A tryptophan on a helix of the Holliday junction resolvase RuvC sits in the middle of this site, with charged side chains and a small hydrophobic patch around it. The binder is a nanobody.

Target sequence: MISIGIDVGKSGGIAVIDSITNKSTPITTAKCPDTVKDMSKLIEWAKWDCRKTLCVIEKVHSMPKQGVKSMFTFGKNYGQWLGILTAFEVPYIEVMPKKWMQYYGAMPKDKKERKTHLKHLAQSLYPSIDVTLYTADAILMAHYCRHELNV

Starting nanobody: EVQLQASGGGLVQAGGSLRLSCAASGSNISIKIPAWYRQSPGKERELVAKSNDLITYYADSVKGRFTISNDAAKNTVDLQMNSLKPEDTAVYYCNALFRITRGTDETDEDVWGQGTQVTVSS

This is the structural model for those sequences.
């Protein structure tokens, strides 16, 4: 089965966990590509018709303090991912950040400390890859998908 | 109809190299997503390598030693295996997603080759 985690935005990324067996969890990660064409190539690469696939994508909504161009940029990227997932018939679940983070326990209150904590957590779960701030949240969403949703 | 024929397997000493190749038969085809799998005795099949023009996966046990490639001119899916170890002993299977053109129509087909035995002696 294939478990996909998507962290929305140009500073976000994607993680793909290919669970061929319960003991083997191949993982591949990338930061969000610059073009929608390349975003679609990542989903095409991840999907396999003969295997169960599920994607967790972080739910994005406007925030009172967020600028108009920033909200548009996030909304555009969000819509691009949803359109691609729909076109490839990849089932997905939109998850609020609080929901998938709760799976990993208590979080630092400070945003910068929380980002560092999440990166270290993703790195400890997947020691064989180089975890970056672009990919950490996607990895944790894919892992959450694999262990809580795509069982 | 697209078929994949694997070759290049055999017996090799530890530290040696082999190049596996899968030749695609058919006209007006192109390789989109080449992959290699292997199955050792008593173990489940594992993904060894899978690529496209953006991203390549290698199993941790083969990183730095194996290279997946494809040759569009020959329509082959290749696996270069260097620094071979006894634990690399397995039946190797090639797989690819192909784009097939028939007139103005294009389709994608997922095709598997027959296995080829690789044996690495110590």
């Amino acid at each position: 089965m294939i478990s996909i985690g998507i962290d929305v935005g140009k500073s976000g990324g994607i993680a793909v966990i290919d669970s061929i067996t319960n003991k083997s969890t191949p993982i591949t990660t990338a930061k969000c590509p610059d073009t929608v064409k390349d975003m679609s190539k990542l989903i095409e690469w991840a999907k396999w018709d003969c295997r169960k696939t599920l994607c967790v994508i972080e739910k994005v909504h406007s925030m009172p303090k967020q600028g108009v161009k920033s909200m548009f940029t996030f909304g555009k990227n969000y819509g691009q991912w949803l359109g691609i997932l729909t076109a490839f018939e990849v089932p997905y679940i939109e998850v609020m950040p609080k929901k998938w983070m709760q799976y990993y326990g208590a979080m630092p209150k400070d945003k910068k400390e929380r980002k560092t904590h999440l990166k270290h957590l993703a790195q400890s779960l997947y020691p064989s890859i180089d975890v970056t701030l672009y990919t950490a949240d996607a990895i944790l969403m894919a892992h959450y998908c694999r262990h809580e949703l795509n069982v | 109809e697209v078929q994949l024929q694997a070759s290049g397997g055999g017996l090799v000493q530890a530290g040696g190299s082999l190049r596996l190749s899968c030749a695609a038969s058919g006209s007006n085809i192109s390789i989109k997503i080449p992959a290699w799998y292997r199955q050792s005795p008593g173990k489940e099949r594992e993904l060894v390598a899978k690529s496209n023009d953006l991203i390549t996966y290698y199993a941790d046990s083969v990183k730095g030693r194996f290279t997946i490639s494809n040759d569009a001119a020959k329509n082959t899916v290749d696996l270069q295996m260097n620094s071979l170890k006894p634990e690399d002993t397995a039946v190797y299977y090639c797989n690819a997603l192909f784009r097939i053109t028939r007139g103005t129509d294009e389709t994608d087909e997922d095709v598997w080759g027959q296995g080829t035995q690789v044996t690495v002696s110590s």

Every structure and outcome here is a computational prediction, and none was measured at the bench. Numbering runs sequentially along each chain and follows no antibody scheme.

At the start, the nanobody surrounds that tryptophan, RuvC Trp45, with Ile33 from CDR1 and Lys50, Asn52, Ile55 and Tyr57 from CDR2. Nearby, binder Lys32 and Asp53 form salt bridges with target Glu44 and Lys41, respectively. Each mutant is built on the running best and compared with it.

## Mutant 1: N52H and Y57H

Together, N52H and Y57H underperform the start by a wide margin in silico. Binder Asn52 normally hydrogen-bonds to the backbone of target Lys41, while Tyr57 lies against target Pro26 and Trp45. With histidine at both positions, the nanobody has no reliable predicted placement, and either swap could be responsible.

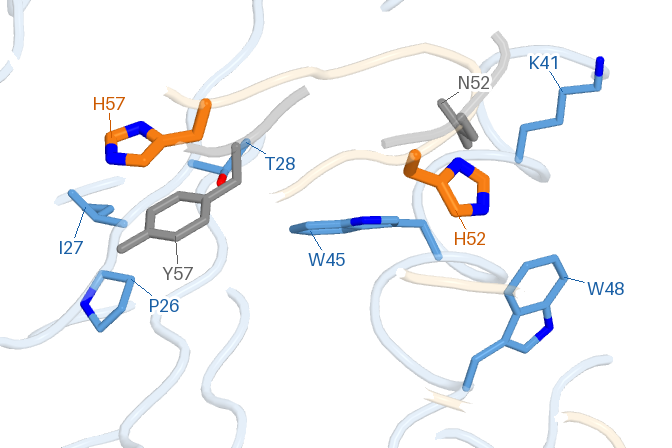
N52H and Y57H are shown with old side chains in gray, new ones in orange, and target residues including Pro26, Lys41 and Trp45 in blue. Only one of the repeated predictions is pictured each time, with dashes for its possible hydrogen bonds; only those that persist from model to model count as bonds in the text.

## Mutant 2: S51G and N52W

S51G with N52W also underperforms badly in silico. Binder Ser51 only grazes target Trp45, whereas Asn52 rests against it, and the mutant has no convincing modelled complex. A tryptophan may be too bulky here, or glycine may loosen CDR2.

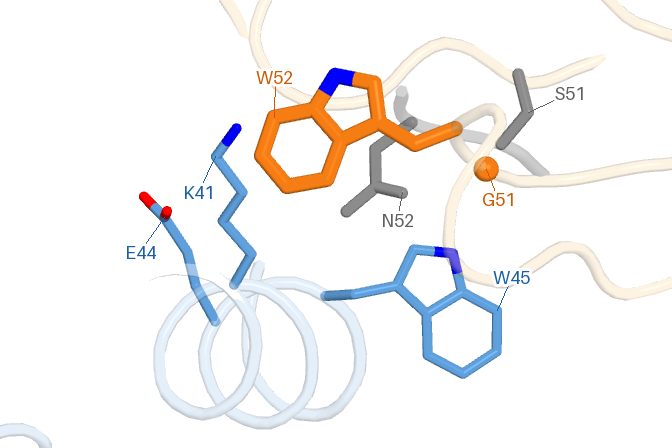
S51G and N52W appear beside target Lys41, Glu44 and Trp45.

## Mutant 3: I55V

I55V roughly ties with the start in silico and is not kept. The smaller valine still reaches target Thr28, Leu42 and Trp45, so isoleucine's extra carbon seems dispensable. Framework contacts from binder Glu44 to target Thr21 and from binder Asp60 to target Ser128 drop out at little apparent cost.

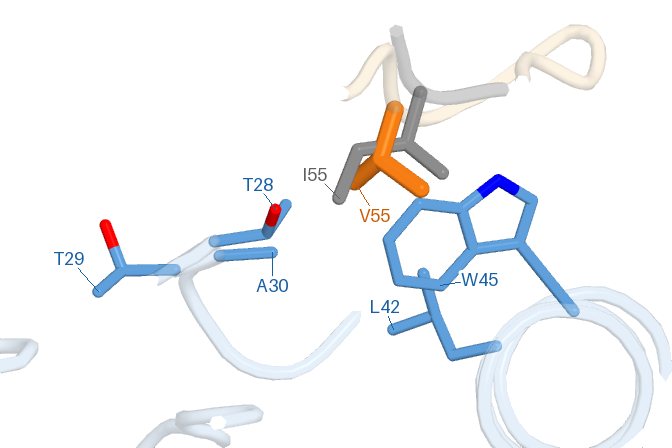
I55V is shown with target Thr28, Leu42 and Trp45.

## Mutant 4: L54E

On its own, L54E heavily underperforms in silico. In CDR2, Leu54 nestles against target Asp38, Lys41 and Leu42, and with glutamate there the docking becomes uncertain. The nearby lysine might seem to invite an acid, but the swap probably sacrifices hydrophobic contact while putting negative charge beside Asp38.

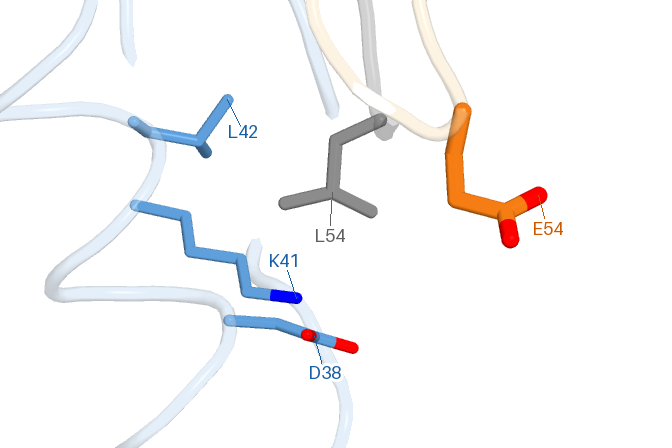
L54E is overlaid on the earlier design's pose, near target Asp38, Lys41 and Leu42.

## Mutant 5: I33V and I55L

The pair I33V and I55L underperforms in silico. Binder Val33 keeps target Glu44 and Trp45 and adds Trp48, while Leu55 touches the same residues as isoleucine. Further contacts appear elsewhere, so the contacts do not explain the decline.

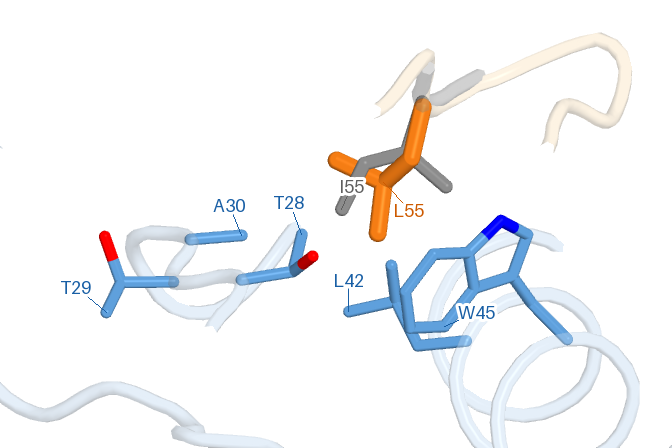
I55L is drawn among target Thr28, Leu42 and Trp45.

## Mutant 6: F98I and D110T

F98I plus D110T outperforms the start in silico and becomes the running best. Both are in CDR3, where position 98 has no persistent target contact before or after. Binder Asp110 only brushes target Trp48, but Thr110 settles against target Asp49. Removing a negative charge near that aspartate plausibly helps, although neither swap is tested alone.

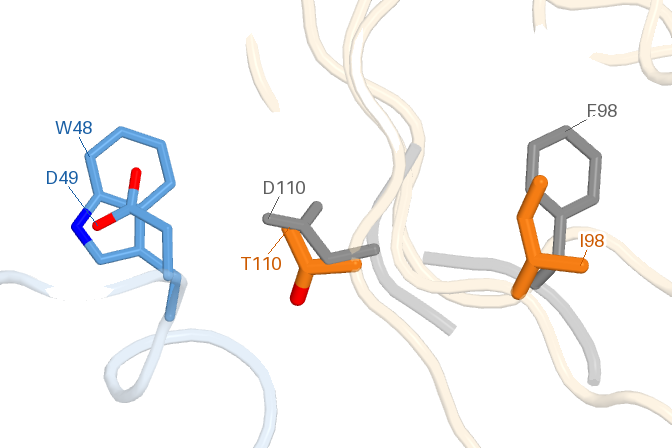
F98I and D110T are shown with target Trp48 and Asp49.

## Mutant 7: L54A and Y57R

In silico, L54A with Y57R severely underperforms the running best. Binder Leu54 had covered target Asp38 and Leu42, and Tyr57 had covered target Pro26 and Trp45. Now no dependable arrangement emerges. Shrinking one side chain and charging the other likely removes too much nonpolar contact.

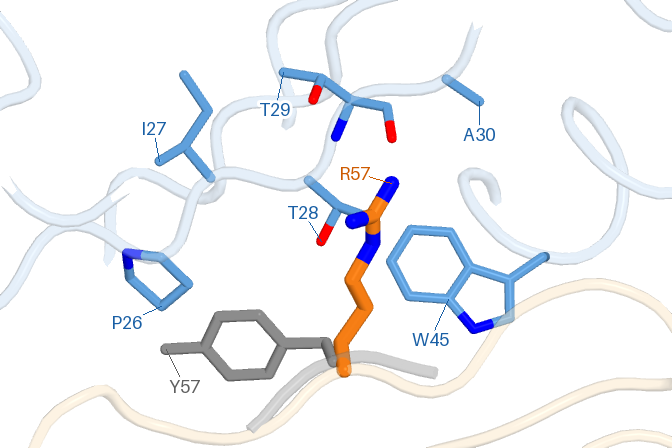
Y57R is superimposed on the earlier design's pose, beside target Pro26, Thr28 and Trp45.

## Mutant 8: P34Q and I55V

Combining P34Q with I55V outperforms in silico, and both swaps carry forward. Binder Val55 retains target Thr28, Leu42 and Trp45, while position 34 in CDR1 makes no lasting contact as either residue. Elsewhere, binder Leu97 meets target Trp48, Thr110 trades target Asp49 for a hydrogen bond to Trp48, and Leu54 regains target Lys41. Since I55V was neutral earlier, losing the proline may let the loops settle differently, but P34Q is never isolated.

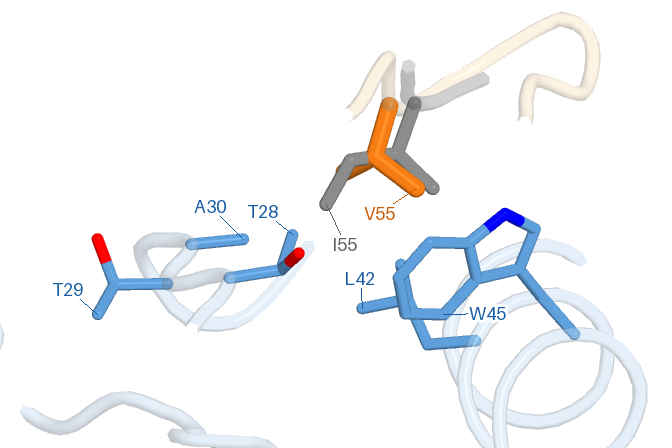
I55V appears against target Thr28, Leu42 and Trp45.

## Mutant 9: Y57L

Y57L outperforms by a large margin in silico and is the new running best. Leucine keeps the tyrosine's contacts with target Pro26 and Trp45 and adds Asp18. Binder Lys50 also gains backbone hydrogen bonding with target Trp45 and Ala46, plus a salt bridge to Asp49. My reading is that the smaller side chain lets CDR2 sit more snugly against the helix.

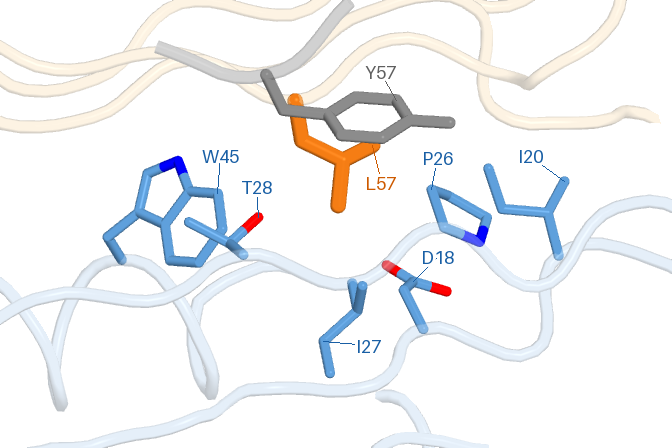
Y57L is shown with target Asp18, Pro26 and Trp45.

## Mutant 10: K50D and L57W

K50D together with L57W underperforms sharply in silico. Binder Asp50 still touches and hydrogen-bonds to target Trp45, but loses lysine's links to Ala46, Trp48 and Asp49. Binder Trp57 holds only target Pro26, and framework contacts with target Ile20, Ser24 and Thr25 vanish. Repulsion from Asp49 and excess bulk at 57 are both plausible causes.

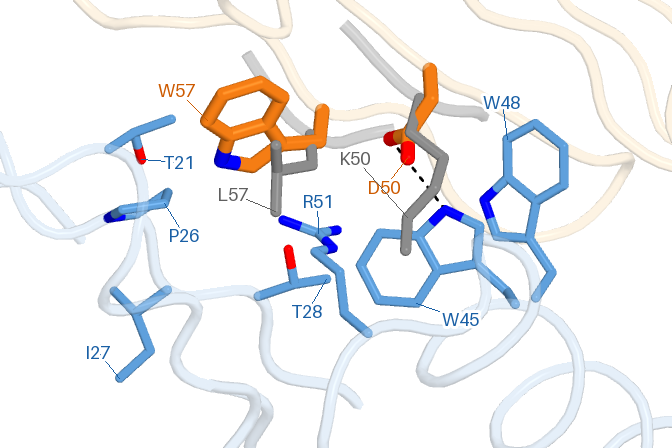
K50D and L57W are drawn near target Pro26, Trp45, Trp48 and Arg51.

## Mutant 11: A35T and L57Y

With A35T and L57Y, the design greatly underperforms in silico. In CDR1, Ala35 sits against target Trp48, which threonine hardly reaches. The restored Tyr57 contacts only target Pro26, and binder Lys50 loses its recently gained backbone hydrogen bonds. That looks like the benefit of Y57L being undone, though A35T may contribute.

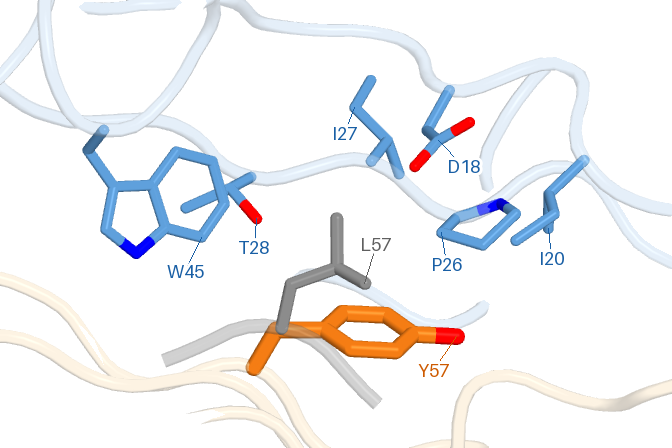
L57Y appears with target Asp18, Pro26 and Trp45.

## Mutant 12: I33L and L97I

I33L and L97I jointly underperform by a long way in silico. Both binder positions keep target Trp48 but let go of target Glu44, and binder Lys50 loses its salt bridge and some backbone hydrogen bonding. Size and hydrophobicity hardly change, which suggests that branching matters at one or both positions.

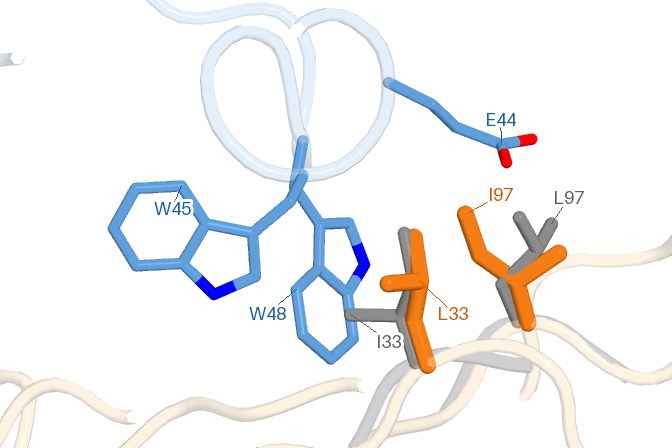
I33L and L97I are shown beside target Glu44, Trp45 and Trp48.

## Mutant 13: I33G and N52Q

Pairing I33G with N52Q underperforms drastically in silico. Binder Ile33 had spanned target Glu44, Trp45 and Trp48, with Asn52 bonded to the backbone of target Lys41. The mutant cannot be placed with confidence. Glycine removes a hydrophobic side chain, and glutamine may be too long to preserve that bond.

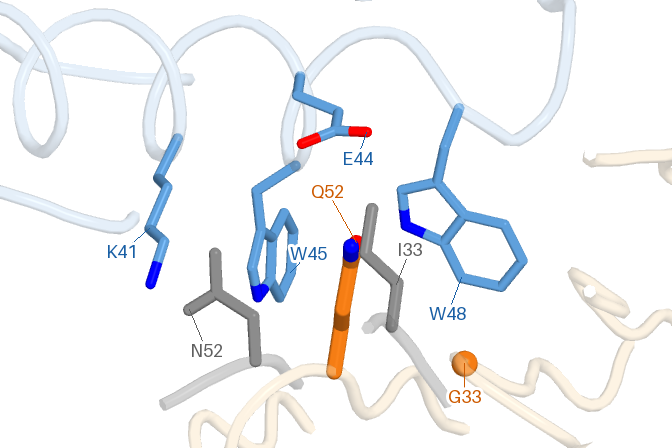
I33G and N52Q are drawn with target Lys41, Glu44, Trp45 and Trp48.

## Mutant 14: L54A

L54A alone strongly underperforms in silico. Alanine stays in touch with target Lys41 but falls short of Asp38 and Leu42, and hydrogen bonds from binder Lys50 and Asp60 are lost farther away. Taken with L54E, this suggests the position needs both bulk and nonpolar character.

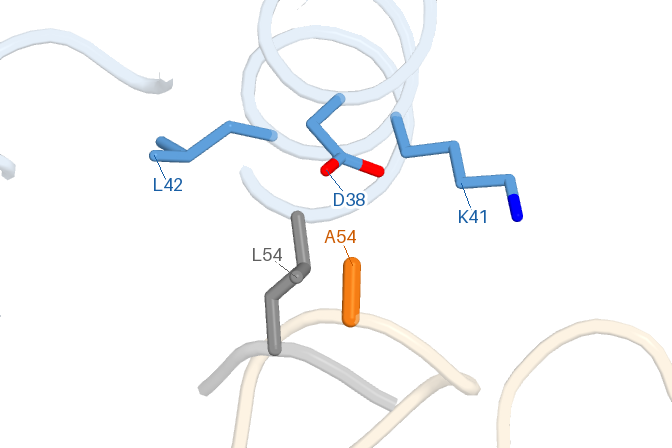
L54A is shown next to target Asp38, Lys41 and Leu42.

## Mutant 15: V55S

The single swap V55S underperforms in silico. Serine keeps target Trp45 but gives up Thr28 and Leu42, and binder Leu57 slips off target Asp18. A small polar group probably cannot cover the patch that valine and isoleucine fill about equally well.

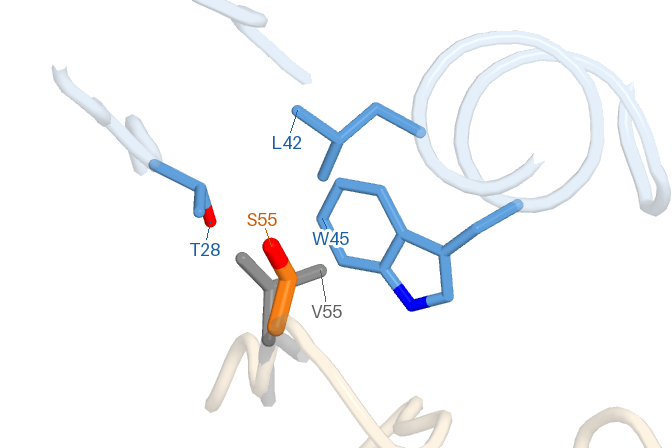
V55S appears with target Thr28, Leu42 and Trp45.

## Mutant 16: K50L and N95L

K50L plus N95L underperforms steeply in silico. Binder Lys50 had supplied hydrogen bonds and a salt bridge, and Asn95 in CDR3 had rested on target Trp48. The double mutant yields no trustworthy complex. A leucine side chain cannot replace lysine's polar interactions, a likely problem, although N95L may also hurt.

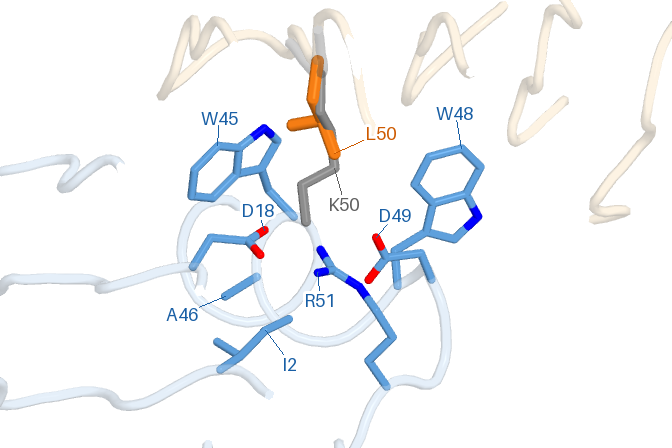
K50L is overlaid on the earlier design's pose, near target Trp45, Ala46, Trp48 and Asp49.

## Mutant 17: L57I

In silico, L57I underperforms by a wide margin. Isoleucine retains target Pro26 and Trp45 but exchanges Asp18 for Ile27 and Thr28. Meanwhile, binder Lys50 and Asp60 lose hydrogen bonds to the target backbone. Branching closer to the main chain may shift how CDR2 sits, at a cost the new contacts do not repay.

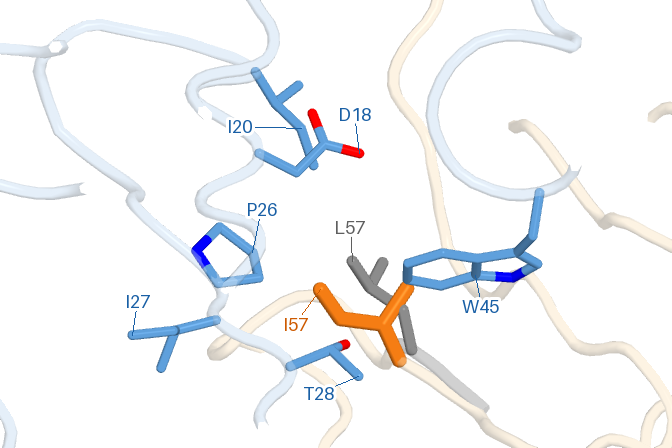
L57I is drawn among target Asp18, Pro26, Ile27, Thr28 and Trp45.

## Mutant 18: K50P and D53S

K50P with D53S severely underperforms in silico. The swaps remove the binder's salt-bridge partners for target Asp49 and Lys41, and no credible placement remains. Proline could also distort the backbone, but these effects cannot be separated.

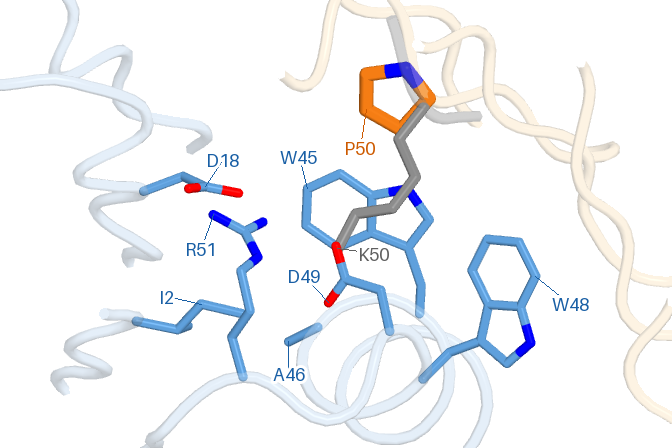
K50P is superimposed on the earlier design's pose, beside target Trp45, Ala46, Trp48 and Asp49.

## What the predictions favor

The overall best is mutant 9, which carries P34Q, I55V, Y57L, F98I and D110T. It far outperforms the start in silico, and its interface is predicted with confidence.

Final nanobody: EVQLQASGGGLVQAGGSLRLSCAASGSNISIKIQAWYRQSPGKERELVAKSNDLVTLYADSVKGRFTISNDAAKNTVDLQMNSLKPEDTAVYYCNALIRITRGTDETDETVWGQGTQVTVSS

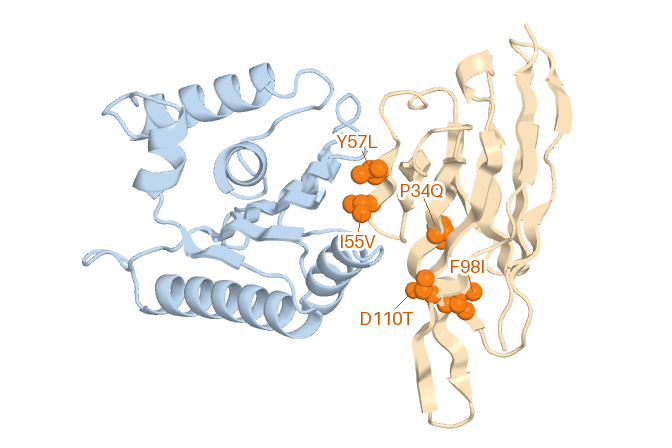
The whole final complex shows RuvC in pale blue and the nanobody in pale orange, with side chains that differ from the start as orange spheres.

The predictions favor a closely fitted CDR2 around target Trp45 and Leu42. On the binder, that means leucine at 54, valine or isoleucine at 55, and specifically leucine at 57, where both tyrosine and isoleucine fare much worse.

The favored polar partners are binder Lys50, for the helix backbone and target Asp49, and binder Asn52 and Asp53, for target Lys41. Binder Ile33, Ala35, Asn95, Leu97 and Thr110 enclose target Trp48. Support for these choices is less direct, because each position changes only alongside another.

The swaps to avoid are those that shrink or charge position 54, put a small polar residue at 55, or place large rings at 57. Replacing Lys50 or enlarging Asn52 also looks risky. Even leucine and isoleucine should not be assumed interchangeable on this surface, where predicted fit appears to depend on shape as well as hydrophobicity.